Researcher: The target is a bacterial coenzyme Q-binding protein COQ10 START domain-containing protein.

Target sequence: MANVTVYRTIHSPIEKVWESWDDFGGIYKFNPNLKHSRLIDGSQATGAGAKRQCDISDGKNWIREEVLEYVPHKSMKINIYEGTMPLKSAIATLRFRRVTANRTEVSMAMDFEPKMGLLGKLMLPMMKPKFRGMLNSLLEGNDAFVTQGQLANAV

Starting minibinder: SPHISIPEAVRRIRAMRDFFQRLDLAQLLRNARAGSDDVRVDDDDDDDDVDDDEFDARLARFAATGNSKEHAEEMAQFLLFF

Predicted starting complex, target first:
């Protein structure tokens, strides 16, 4: 099981930061790694059991995600349960911490196991920085969305 | 859709290692130089890091494996991901 974790402090109240992530089907609005996202399987809009599909910007890859644990304004654990990514398993954990009334620390941890034993071990040193870059881009996009209304992929 | 030959996969994997090592270092240096509360430097040790000699050994074992066709779709997924 491999892990990457990224952090960003966003100059916005925790309630506003949380609200952007709580629009579960709308993550494409601030995630530049995605072409689109939507709720699937008739799932509820948010909370434990909410499900989405995220279509990757390369036009070929996609993932499906389900909220496993949901603690408003504090944390959200998301299972990446199906997709085209080279992963046996992947769990993303969001955590939110009020630093001050107008400053929120967001962390995103990804715990994953690559497919393929030997190939997976060979590729692991490249998978970690790839995921770290993607997660950092996601948090940067969330910051711009929450603080400036900037949409990802606004072309 | 199409297969990637083992020699081509080896070349791409080596190039990816070089690229992502530079990218990861550049991100760490950028975070350290920022010096603000907005960005936190990740200083966790990564015990999955391998040195160049171990990487070369793993790559050689991969290149020597006799049955890349059995895993061709998964290999393509790995390489497309990057």
């Amino acid at each position: 099981m491999a892990n990457v974790t990224v952090y960003r402090t966003i100059h916005s109240p925790i309630e506003k930061v949380w609200e952007s992530w709580d629009d579960f089907g709308g993550i494409y609005k601030f995630n530049p790694n995605l072409k689109h996202s939507r709720l699937i399987d008739g799932s509820q809009a948010t909370g434990a059991g909410a499900k989405r599909q995220c279509d990757i910007s390369d036009g070929k890859n996609w993932i499906r995600e389900e909220v496993l644990e949901y603690v408003p304004h504090k944390s959200m654990k998301i299972n990446i349960y199906e997709g085209t990514m080279p992963l046996k398993s992947a769990i993303a954990t969001l955590r939110f911490r009020r630093v001050t009334a107008n400053r929120t620390e967001v962390s995103m941890a990804m715990d994953f196991e690559p497919k393929m034993g030997l190939l997976g071990k060979l590729m692991l040193p490249m998978m970690k920085p790839k995921f770290r870059g993607m997660l950092n881009s996601l948090l940067e996009g969330n910051d711009a969305f929450v603080t400036q209304g900037q949409l990802a992929n606004a072309v | 859709s199409p297969h990637i030959s083992i020699p081509e996969a080896v070349r791409r994997i080596r190039a990816m290692r070089d690229f992502f090592q530079r990218l990861d270092l550049a991100q760490l240096l950028r975070n350290a130089r920022a010096g603000s509360d907005d960005v936190r430097v990740d200083d966790d040790d990564d015990d999955d890091d391998v040195d160049d000699d171990e990487f070369d050994a793993r790559l050689a074992r991969f290149a020597a494996t006799g049955n890349s066709k059995e895993h061709a779709e998964e290999m393509a997924q790995f390489l497309l991901f990057f």

Modeller: Every structure here, and every gain, loss or lack of change, is a computational estimate rather than a measurement.

Researcher: The first candidate combines F20Y in the binder's first helix with F78Y in its third. How does it fare?

Modeller: It gives a predicted gain and becomes the incumbent. Tyrosine keeps the aromatic ring and adds a hydroxyl. Binder Y20 lies against target M126, P129 and K130, as F20 did. Binder Y78 retains target P86, L119, M123 and M127 but loses G120. Nearby, binder Q77 gains hydrogen bonds to the target backbone at T84 and M85, and binder F81 reaches M127. The rings seem to suit this largely nonpolar surface, though neither substitution can be credited alone.

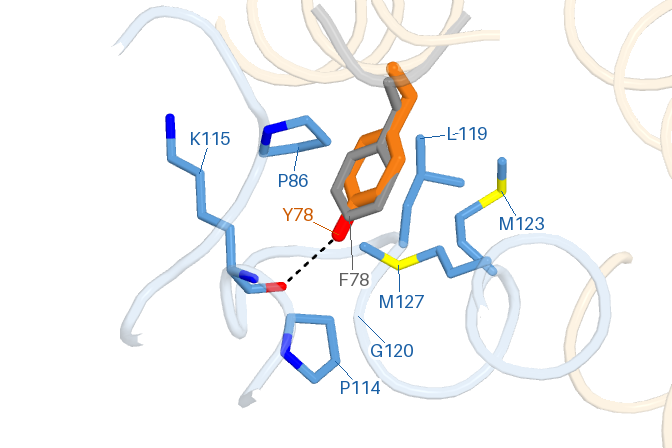
F78Y beside target P86, L119, M123 and M127, with the old side chain gray, the new one orange and target residues blue. Dashes in these pictures mark polar contacts in a single prediction; a bond that most other predictions lack is treated as absent in the text.

Researcher: What about F62A in the second helix, together with Y78V?

Modeller: That is a predicted loss, and the incumbent stays. Binder F62 rested on target L118 and L119, while Y78 spanned the patch from P86 to M127. The candidate has no reliable placement, so its contacts are unknown. Smaller side chains probably leave these hydrophobic surfaces poorly covered, but either substitution could be responsible.

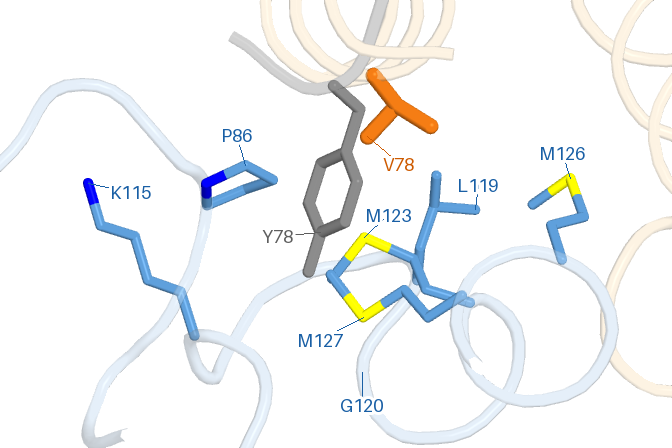
Y78V among target P86, L119, M123 and M127.

Researcher: And Q77E, in the third helix?

Modeller: The prediction is essentially unchanged, so it is not carried forward. Binder Q77 touched target M85, P86 and K115, hydrogen bonding to K115 and the backbone of T84 and M85. Glutamate keeps only K115, now through a salt bridge. Its carboxylate cannot donate hydrogen bonds as an amide can, and the charge pairing may offset that, perhaps helped by a new salt bridge between binder R40 and target E105.

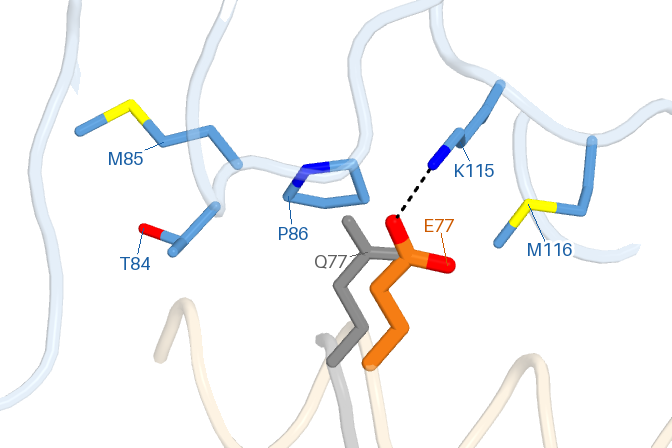
Q77E with target T84, M85, P86 and K115.

Researcher: What does I13K do in the first helix?

Modeller: It brings a large predicted loss. Binder I13 sat against L122 and M123, on the target's methionine-rich helical stretch. With lysine, no dependable binding arrangement emerges. A likely reason is the cost of putting a charge among nonpolar side chains, away from water.

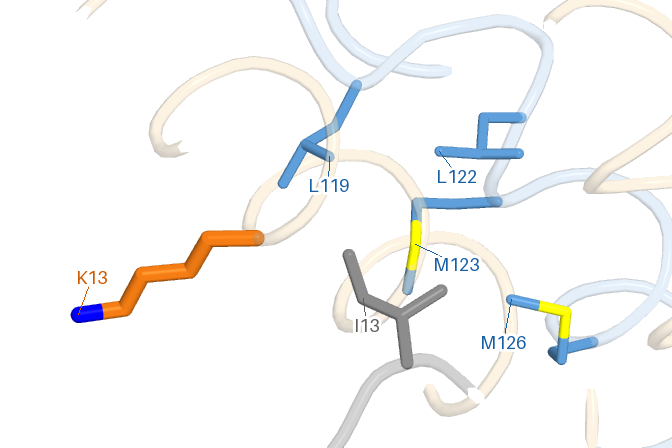
I13K overlaid on the incumbent's pose, near target L119, L122, M123 and M126.

Researcher: Suppose R17F, in the first helix, is paired with Q77E.

Modeller: The predicted loss is large. Binder R17 lay along target M126, and Q77 bonded to target T84, M85 and K115, but the new complex is too uncertain to interpret. Since Q77E alone was neutral, suspicion falls on R17F or the combination. A ring might seem a natural partner for methionine, yet it lacks arginine's flexibility and charged tip.

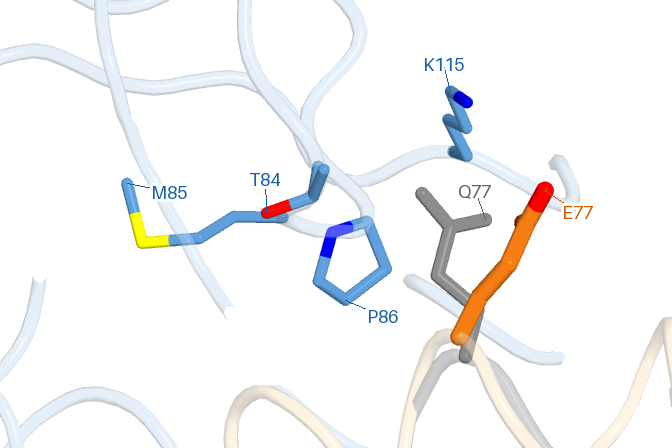
Q77E next to target T84, M85, P86 and K115.

Researcher: How does Y78E compare with the incumbent?

Modeller: It comes out as a predicted loss. The binder gives up the ring that covered target P86, L119, M123 and M127, and its position on the target becomes uncertain. Glutamate offers less nonpolar surface and adds a charge, which probably suits this patch poorly.

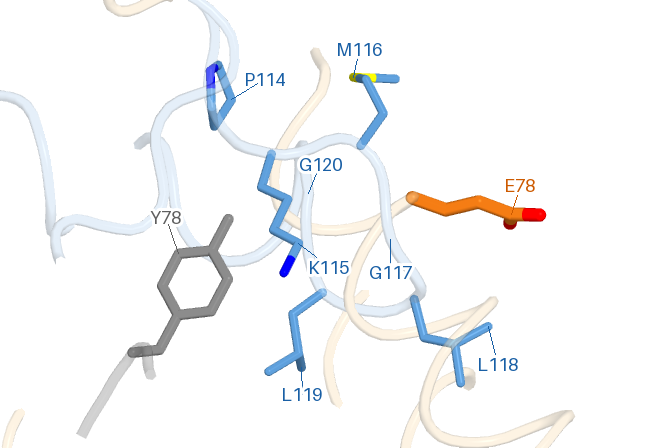
Y78E superimposed on the incumbent's pose, with target residues P114 through G120.

Researcher: Take I13N with D38L, in the loop after the binder's first helix.

Modeller: Together they produce a large predicted loss. Binder I13 contacted target L122 and M123, and binder D38 made a backbone hydrogen bond with target T9. No trustworthy pose shows what replaces these. A polar residue at 13 would fit the trouble seen with lysine, although leucine might also alter the loop's shape.

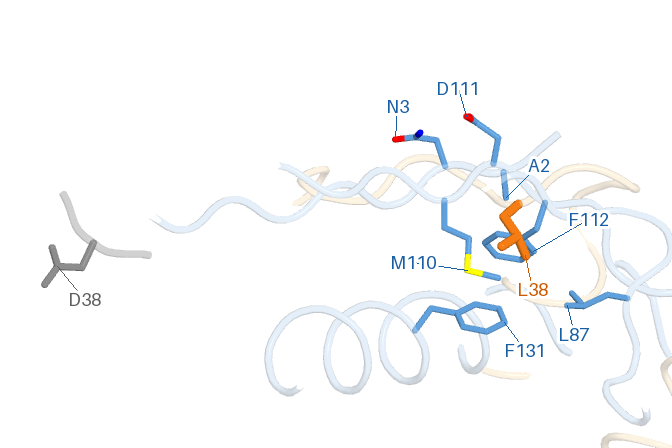
D38L overlaid on the incumbent's pose, with target A2, N3, L87 and F112 among the residues drawn.

Researcher: What happens with the loop substitutions V41G and D45F, plus F62N?

Modeller: A large loss is predicted. Binder V41 touched target V6 and R132, D45 only grazed target K128, and F62 covered target L118 and L119. The candidate cannot be placed with confidence. Glycine removes a side chain and may loosen the loop, phenylalanine adds a possibly exposed ring, and asparagine is a polar neighbour for leucines. Their effects cannot be separated.

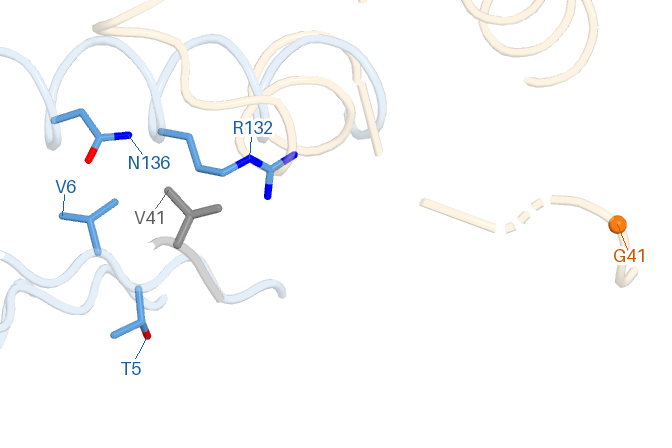
V41G laid over the incumbent's pose, near target T5, V6, R132 and N136.

Researcher: And M75W, in the third helix?

Modeller: There is no appreciable predicted change, and methionine stays. Both side chains meet target L119, and the larger ring finds no additional partner. Elsewhere, binder D48 gains a salt bridge to target K128, while binder Q77 loses its bond to the M85 backbone. The position appears to tolerate bulk without rewarding it.

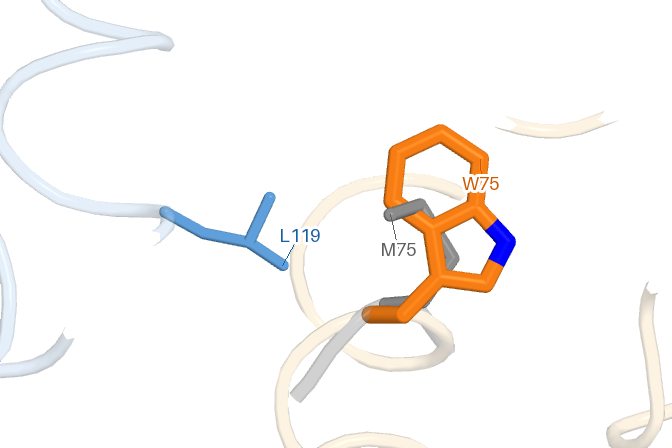
M75W beside target L119.

Researcher: How about R17V on its own?

Modeller: That causes a large predicted loss. Binder R17's contact with target M126 gives way to an unresolved binding mode. With the phenylalanine result, this suggests hydrophobicity is not enough here. Arginine's long, flexible chain, its charge or its good fit in a helix may matter; the contact alone does not say which.

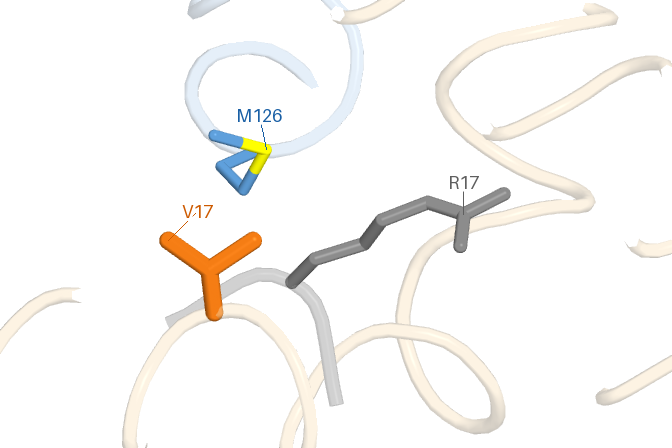
R17V overlaid on the incumbent's pose beside target M126.

Researcher: What comes of I13H with F81L, near the end of the third helix?

Modeller: The pair shows a large predicted loss. Binder F81 nestled among target M85, P86, M127, K130 and F131, with a backbone hydrogen bond to K130, while I13 met target L122 and M123. The candidate has no convincing pose. Leucine may underfill the ring's site, but histidine also brings polarity to position 13, so the blame cannot be assigned.

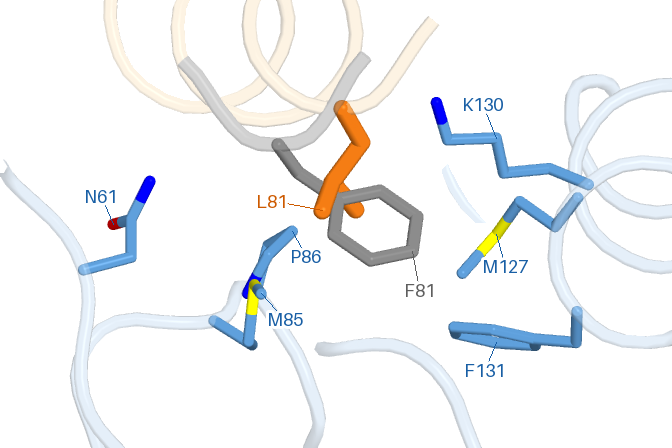
F81L among target M85, P86, M127, K130 and F131.

Researcher: What about E74Q, in the third helix?

Modeller: This is a large predicted gain, making it the new incumbent. Binder E74 touched target G117 and L119 and hydrogen bonded to the backbone of L118 and L119. Q74 instead rests against target M116. Binder Q77 and Y78 also reach M116, and Y78 regains G120, although Q77 loses its bonds to M85 and K115. Removing the charge may let this helix settle against the nonpolar M116 side chain, which would outweigh the lost hydrogen bonds.

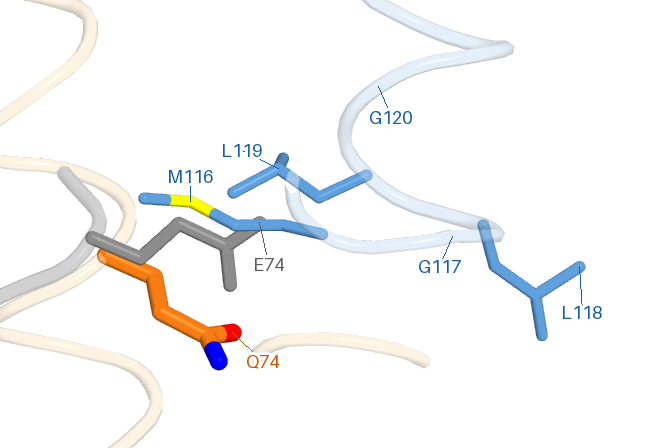
E74Q with target M116, G117, L118, L119 and G120.

Researcher: How do I13M, L23I and D24G fare together in the first helix?

Modeller: They yield a predicted gain, and all three join the incumbent. Binder I13 was by now touching only target M123, whereas M13 reaches L119 too. Binder M16 and F82 also pick up M123, while M75 leaves L119. Binder positions 23 and 24 now just brush target P129, and D24's salt bridge to target R132 disappears. Flexible, nonpolar methionine plausibly fits where the more polar replacements did not, but its contribution is not isolated.

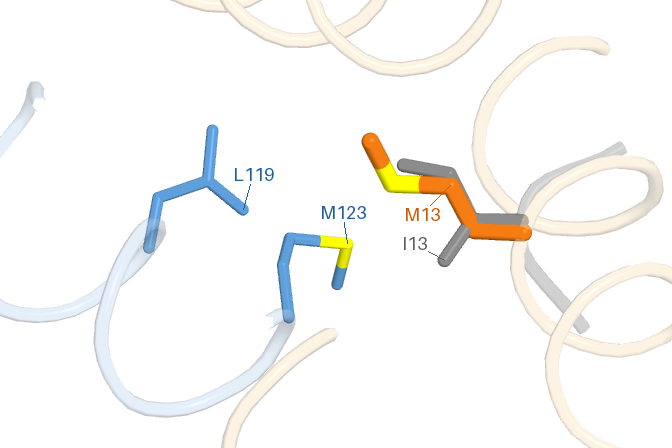
I13M beside target L119 and M123.

Researcher: And R40N, in the binder's long loop?

Modeller: A predicted loss follows, so arginine is kept. Binder R40 lay against Y7 on a target strand, while the shorter asparagine only skims target T5 and R132. Binder F81 and F82 also lose backbone hydrogen bonds to target K130. Arginine's reach to the tyrosine ring may help position the binder as a whole.

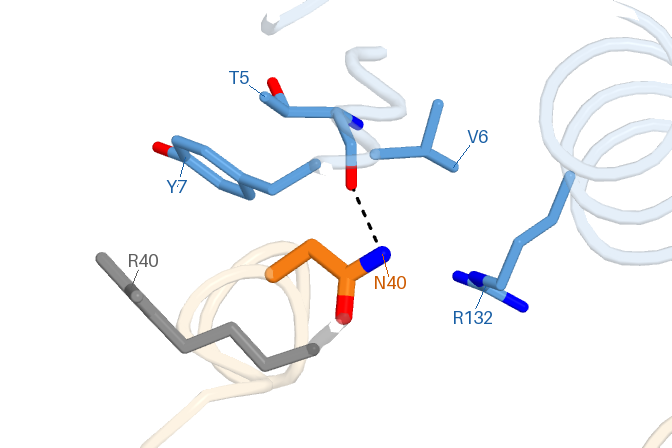
R40N near target T5, V6, Y7 and R132, with the earlier binder overlaid on the new pose.

Researcher: What does M16V do in the first helix?

Modeller: It makes a predicted gain and is carried forward. Binder M16 touched target M123 and M126, and valine keeps only M126. Meanwhile binder Y20, one helical turn away, gains a hydrogen bond to target K130. The smaller side chain may give its neighbours room to settle, though the contacts do not establish that.

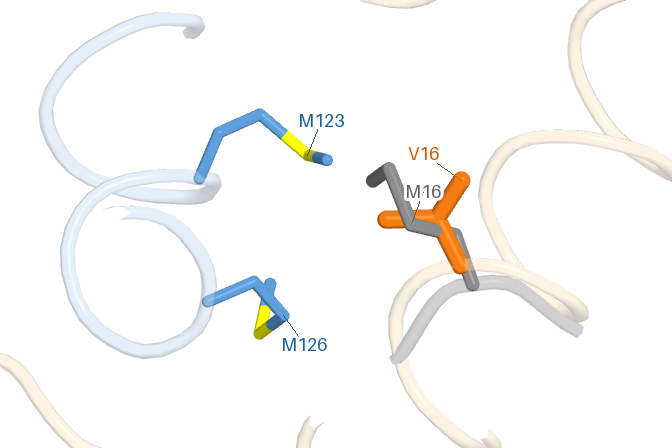
M16V next to target M123 and M126.

Researcher: Consider D38W in the long loop, L80K in the third helix and F82V at the binder's tip.

Modeller: The result is a large predicted loss, leaving the incumbent in place. Binder 38 trades a glancing contact with target Y7 for one with E105. Binder L80 leaned on target K60 and made a backbone hydrogen bond to N61; lysine hardly reaches either, perhaps repelled by K60. Binder V82 keeps target M123, M126 and M127 but loses the ring's contact with K130. Binder Y20 also loses its bond to K130, and binder Q27 its hold on P129. Any of the substitutions could contribute.

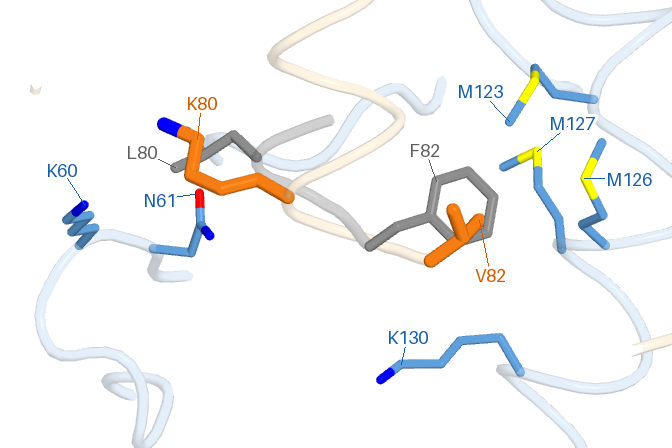
F82V and L80K with target K60, N61, M123, M126, M127 and K130.

Researcher: Which design is best overall?

Modeller: The one carrying I13M, M16V, F20Y, L23I, D24G, E74Q and F78Y. It represents a large predicted gain over the start, with a confidently modelled interface.

Its sequence is: SPHISIPEAVRRMRAVRDFYQRIGLAQLLRNARAGSDDVRVDDDDDDDDVDDDEFDARLARFAATGNSKEHAEQMAQYLLFF

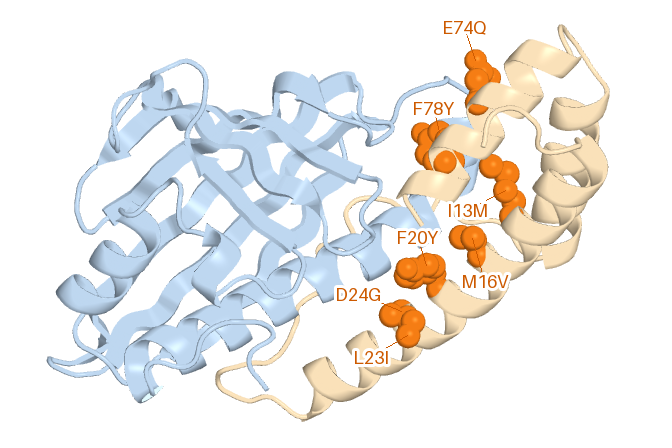
The whole final complex, with the target pale blue, the binder pale orange and side chains that differ from the start as orange spheres.

Researcher: What does this target want from a binder?

Modeller: The predictions favor nonpolar coverage of target M116, L119, L122, M123, M126 and M127. Binder Y78, F81 and F82 supply rings at one end, with F81 reaching target M85, P86 and F131, while binder F55, L59 and F62 cover target L122 and L119. On the binder's first helix, they favor methionine or isoleucine at 13, compact valine at 16, and Y20 beside target K130. They also favor neutral glutamine at binder 74, and long arginines at 17 and 40, against target M126 and Y7. Binder positions 75 and 77 allow some variation.

They argue against charge at binder 13 or 78 and against replacing either arginine. Less certainly, since the substitutions came in groups, they disfavor other polar residues at 13, lysine at 80 and smaller side chains at 62, 78, 81 or 82.